The target is 3-hydroxylacyl-ACP dehydratase from Paracoccaceae.

Target sequence: MLEDALDRMPHSGPMRLIESVLASDLDRVRCIATDHRSPTYPLRLGGMLYGATMIEIGAQAAAIHASLHAVGAAHTGLILALTDVVISRDLVESEGRLEVGAERIEGDENGARYRFEVVDGEGVIVSGELLLSMRRRDD

Starting antibody Fv, with VH and VL each numbered sequentially: VH: QVQLQESGPGLVAPSQSLSITCTVSGFSLKNFDINWVRQPPGKGLEWLGMISREGTTSYNSALKSRLSISKDNSKSQVFLKMNSLHTDDTARYYCARSIPYRITYWGQGTTVTVSS VL: DIVLTQSPASLSASVGETVTITCRASGNIELFVAWYQQKQGKSPQLLVYYAKYLKDGVPSRFSGSGSGTQYSLKINSLQPDDFGSYYCQHHYSTTGTFGGGTKLEIK

All structures and binding effects described here are computed predictions that have not been checked by experiment.

Round 1 tests VH Phe32→Leu + VH Arg53→Tyr, and the variant is predicted to bind far worse than the starting design. In that parent sequence, VH Phe32 in CDR-H1 rests on the target's loop residues Glu122 and Gly123, while VH Arg53 in CDR-H2 forms a salt bridge with target Glu117 and lies against Val124. The variant cannot be placed reliably on the target, so its contacts are unknown and neither substitution can be singled out. Both are discarded.

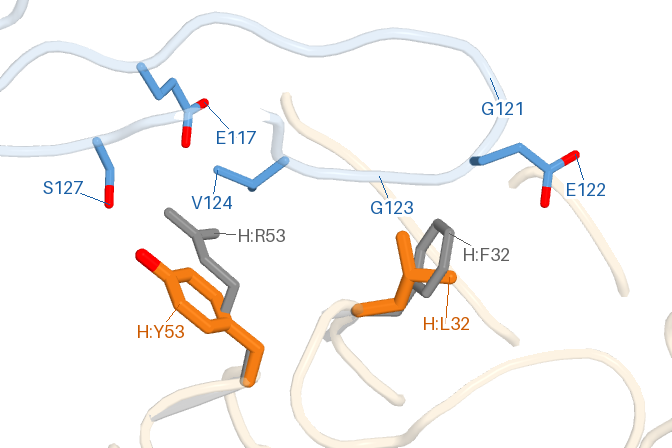
VH Phe32→Leu + VH Arg53→Tyr overlaid on the parent's pose near Glu117, Glu122, Gly123 and Val124, with old side chains gray, new ones orange and target residues blue. Only one of the repeated predictions is pictured each time, with dashes for its possible hydrogen bonds; the description keeps to bonds found in a majority of the models.

Round 2 introduces VH Asn31→Arg + VL Tyr92→Thr, and predicted affinity rises. VH Asn31 only grazes the target's loops, whereas the longer arginine packs against target Arg89 and Val124, despite sharing Arg89's positive charge. In CDR-L3, threonine keeps the tyrosine's contact with target Arg28. Nearby, VL Ser93 gains a hydrogen bond to target Glu103, and VH Tyr101 loses one to Arg28. The added packing may outweigh the repulsion, though either substitution could be responsible. This variant becomes the parent sequence.

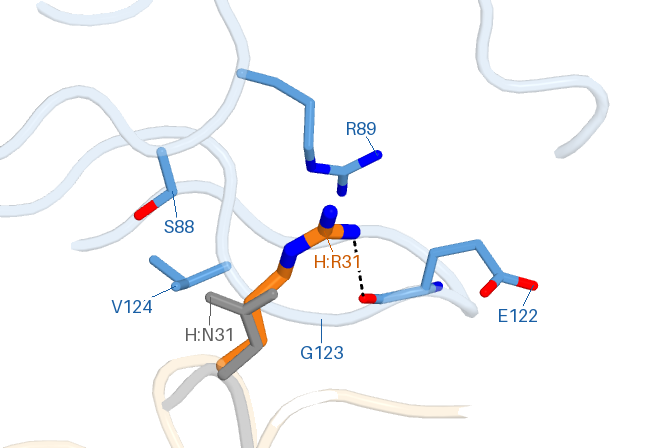
VH Asn31→Arg beside target Ser88, Arg89 and Val124.

In round 3, VH Phe32→Tyr is predicted to diminish binding. The ring stays on target Glu122 and Gly123, and the tyrosine adds hydrogen bonds to the backbone of Gly121, Glu122 and Gly123. However, VH Arg31 loses its packing on target Val124. The new bonds may not repay that loss and the cost of stripping water from a hydroxyl. Phenylalanine stays.

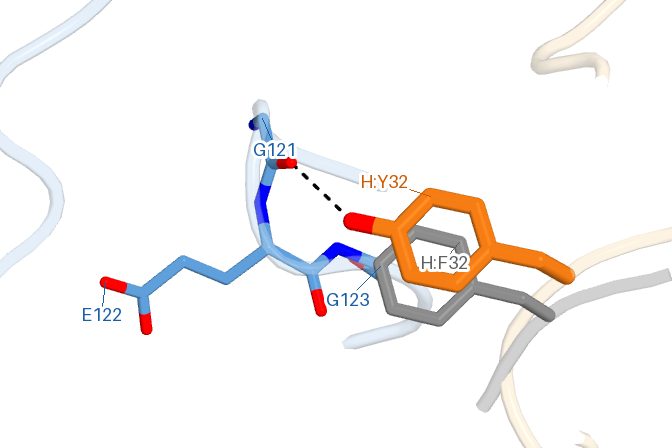
VH Phe32→Tyr beside target Gly121, Glu122 and Gly123.

Round 4, VH Glu54→Tyr, leaves predicted affinity about the same. This CDR-H2 residue trades a salt bridge with target Arg115 for packing on Arg115 and Ser127 and a hydrogen bond to Glu117, while VH Arg31 again slips off Val124. Gains and losses appear to cancel, and the parent sequence is kept.

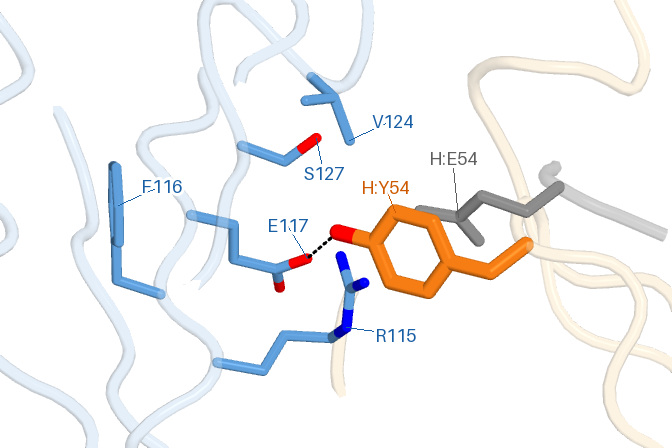
VH Glu54→Tyr near target Arg115, Glu117 and Ser127.

Round 5 combines VH Glu54→Tyr + VL Phe32→Tyr and ranks far lower. In the parent, VL Phe32 of CDR-L1 covers a broad patch of the target's strands: Ala23, Ser24, Asp25, Arg28 and Arg30. The variant yields no dependable binding geometry. Because the VH substitution was tolerated alone, suspicion falls on the extra VL hydroxyl or on the combination. Neither is retained.

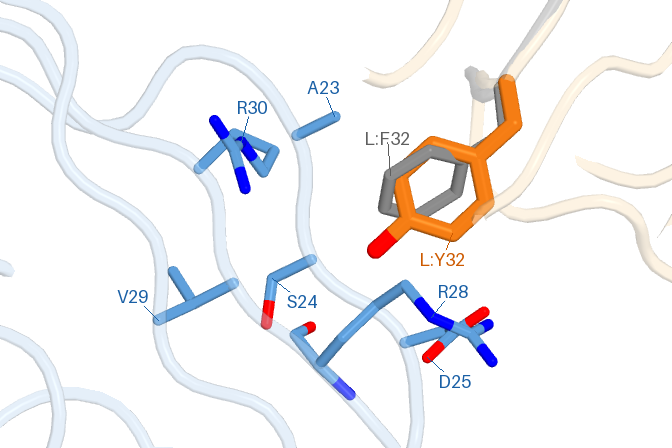
VL Phe32→Tyr overlaid on the parent's pose near target Ala23, Asp25, Arg28 and Arg30.

Round 6 makes VH Pro100→Ala in CDR-H3, which is predicted to boost binding. Proline packs on target Arg30, while alanine only brushes Arg30, Glu99 and Glu117. The gains appear elsewhere: VH Ile99 now contacts target Val119 and Gly123, and VL Leu31 reaches Ala23. Removing proline's rigid ring plausibly lets the loop and its neighbors settle more closely. Alanine joins the parent sequence.

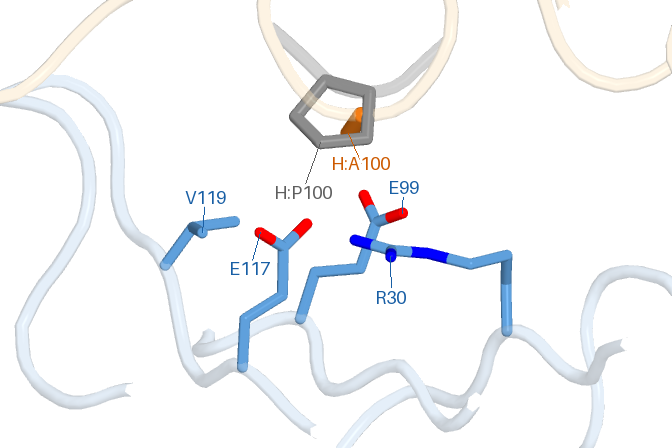
VH Pro100→Ala among target Arg30, Glu99, Glu117 and Val119.

With VH Arg97→Ala + VL Phe32→Tyr in round 7, predicted affinity falls. VH Arg97 in CDR-H3 has only a marginal contact with target Gly121, and alanine makes no lasting one. VL Tyr32 keeps most of the phenylalanine's patch but loses target Ser24, and the bond from VL Ser93 to target Glu103 disappears. Both variants carrying VL Tyr32 have fared poorly, although neither isolates it. The pair is dropped.

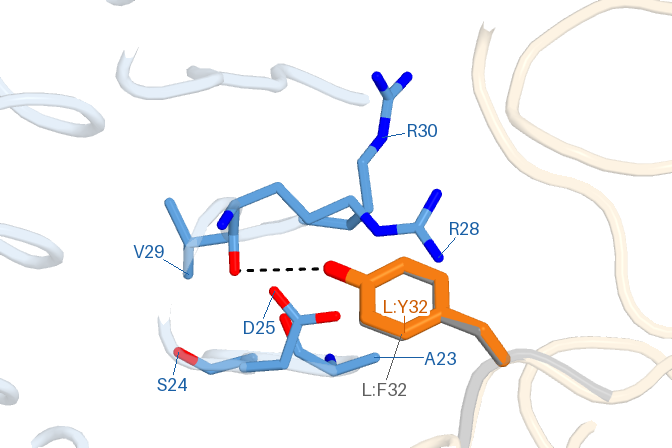
VL Phe32→Tyr against target Ala23, Ser24, Asp25, Arg28 and Arg30.

Round 8 tries VL Tyr53→Asn in CDR-L2, and the design ranks about level with its parent. Tyrosine lies against target Leu22, which the shorter, polar asparagine scarcely reaches. That hydrophobic contact therefore seems to contribute little. The parent sequence is unchanged.

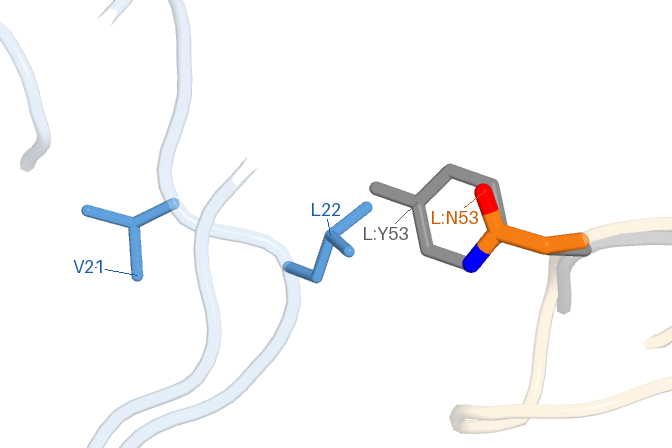
VL Tyr53→Asn beside target Val21 and Leu22.

In round 9, VH Arg53→Lys is predicted to bind about as well as the parent. Lysine also offers a positive charge on a long chain, and it preserves both the salt bridge to target Glu117 and the packing on Val124. VH Ile99 loses target Gly123 at no evident cost. The substitution is not adopted.

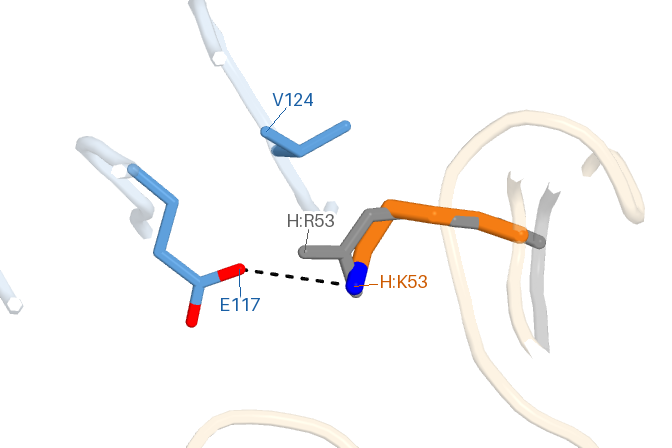
VH Arg53→Lys near target Glu117 and Val124.

Round 10 tests VH Arg53→Tyr alone, and the variant is predicted to bind better. The salt bridge gives way to hydrogen bonds with target Arg115 and Glu117, and packing extends from Val124 to Ser127, although VH Ile99 loses target Gly123. A flat ring may cover this surface better than a flexible, charged chain. The result also casts suspicion on VH Phe32→Leu in round 1, though the parent differed then. Tyrosine is carried forward.

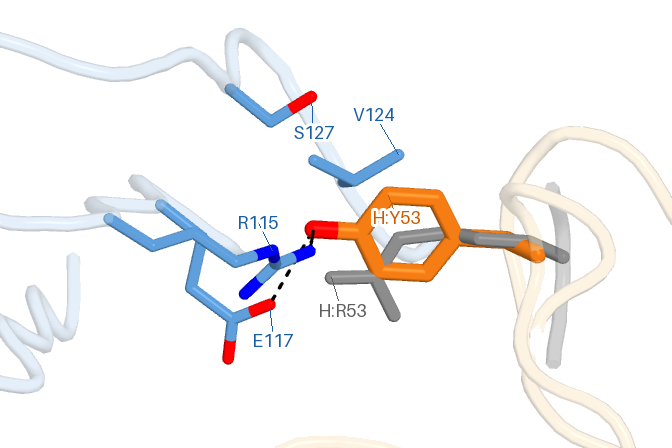
VH Arg53→Tyr among target Arg115, Glu117, Val124 and Ser127.

Round 11, VH Tyr53→Phe, makes little difference to predicted binding. Without the hydroxyl, both hydrogen bonds vanish, and VH Arg31 also loses its packing on target Val124, but the ring remains on Val124 and Ser127. This suggests that the ring supplies most of the previous round's gain. The parent sequence keeps tyrosine.

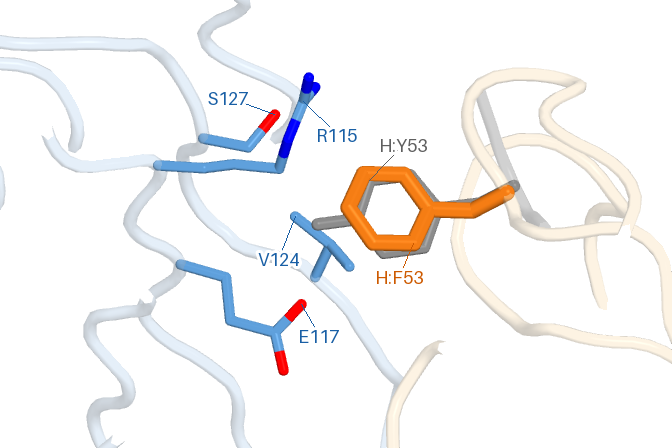
VH Tyr53→Phe among target Arg115, Glu117, Val124 and Ser127.

In round 12, VL Leu31→Gln leaves the ranking essentially unchanged. Leucine in CDR-L1 packs on target Ala23, whereas the polar glutamine makes only glancing contact. This small nonpolar contact appears dispensable, and with nothing gained, leucine remains.

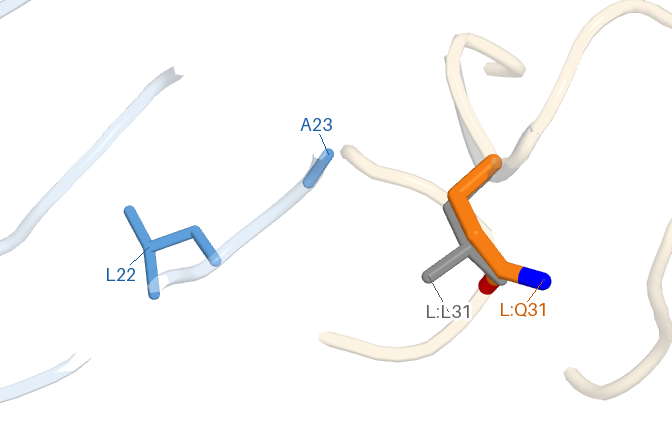
VL Leu31→Gln beside target Leu22 and Ala23.

Round 13 introduces VH Ala100→Ser, and predicted affinity holds steady. Alanine sits loosely among target Arg30, Glu99, Glu117 and Val119, and serine adds a hydrogen bond to Arg30. That bond may merely replace bonds to water, with either small residue leaving the loop free to settle. Alanine is retained.

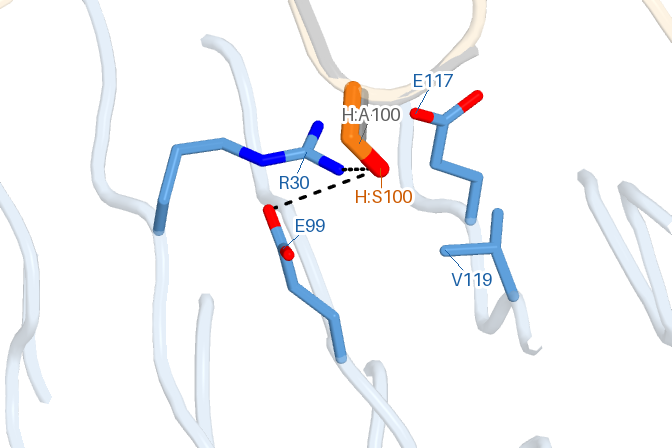
VH Ala100→Ser among target Arg30, Glu99, Glu117 and Val119.

Round 14 pairs VH Ala100→Pro + VL Ser93→Thr and is predicted to bind worse. Proline regains its packing on target Arg30, while threonine keeps serine's hydrogen bond to target Glu103 and adds packing there. These contacts do not explain the decline. Round 6 points to the returning proline, but a threonine effect cannot be excluded. Both substitutions are rejected.

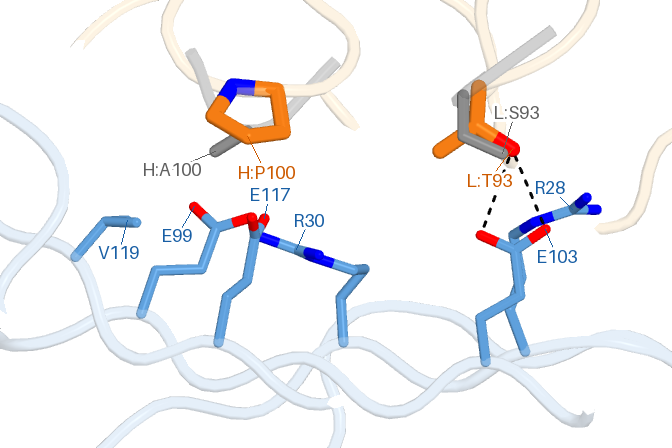
VH Ala100→Pro + VL Ser93→Thr near target Arg30 and Glu103.

Round 15 makes VH Lys30→Ser + VH Glu54→Gln, with no appreciable change in predicted affinity. At VH position 30, lysine and serine alike only skim target Ser88 and Val124. Glutamine replaces the salt bridge to target Arg115 with a hydrogen bond and packing, while VH Arg31 loses a hydrogen bond to the backbone of target Ser88. As in round 4, the negative charge seems optional. The parent sequence stands.

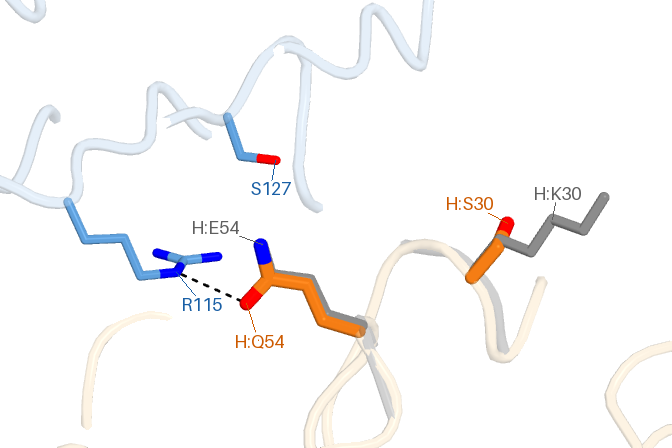
VH Lys30→Ser + VH Glu54→Gln, shown with target Arg115 and Ser127.

The best design is the one from round 10, carrying VH Asn31→Arg + VH Arg53→Tyr + VH Pro100→Ala + VL Tyr92→Thr. It ranks far higher than the starting design, and its interface is predicted with confidence.

Final sequence: VH: QVQLQESGPGLVAPSQSLSITCTVSGFSLKRFDINWVRQPPGKGLEWLGMISYEGTTSYNSALKSRLSISKDNSKSQVFLKMNSLHTDDTARYYCARSIAYRITYWGQGTTVTVSS VL: DIVLTQSPASLSASVGETVTITCRASGNIELFVAWYQQKQGKSPQLLVYYAKYLKDGVPSRFSGSGSGTQYSLKINSLQPDDFGSYYCQHHTSTTGTFGGGTKLEIK

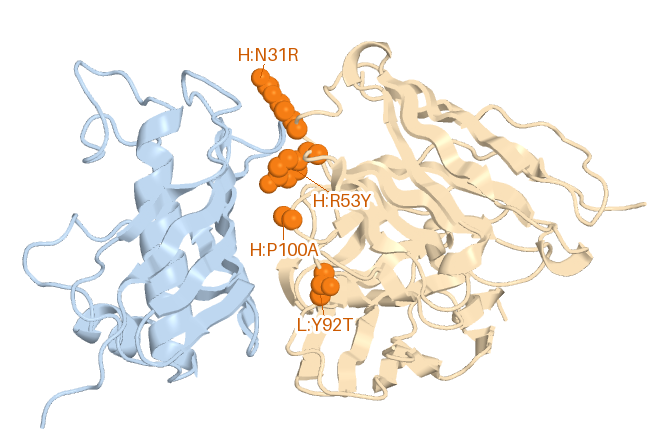
The whole final complex, with the target pale blue, the binder pale orange and side chains that differ from the start as orange spheres.

Against this target, the predictions favor aromatic rings at three positions: phenylalanine at VH 32 on the Glu122–Gly123 loop, tyrosine or phenylalanine at VH 53 over Val124 and Ser127, and probably phenylalanine at VL 32 across Ala23 to Asp25, Arg28 and Arg30. They also favor a small residue, alanine or serine, at VH 100. VH Arg31 and VL Thr92 are favored as a pair. VH Tyr101 on target Arg28 and Arg30, VH Arg102 paired with target Glu99, and VL Tyr50 bonded to target Arg30 and Glu99 complete the modeled core, though none was varied.

VH 30, VH 54, VL 31 and VL 53 tolerate the alternatives tried. The predictions argue against proline at VH 100 and tyrosine at VH 32 and, less firmly, against leucine at VH 32 and tyrosine at VL 32. Overall, they favor well-seated rings and an unhindered CDR-H3 over additional hydrogen bonds.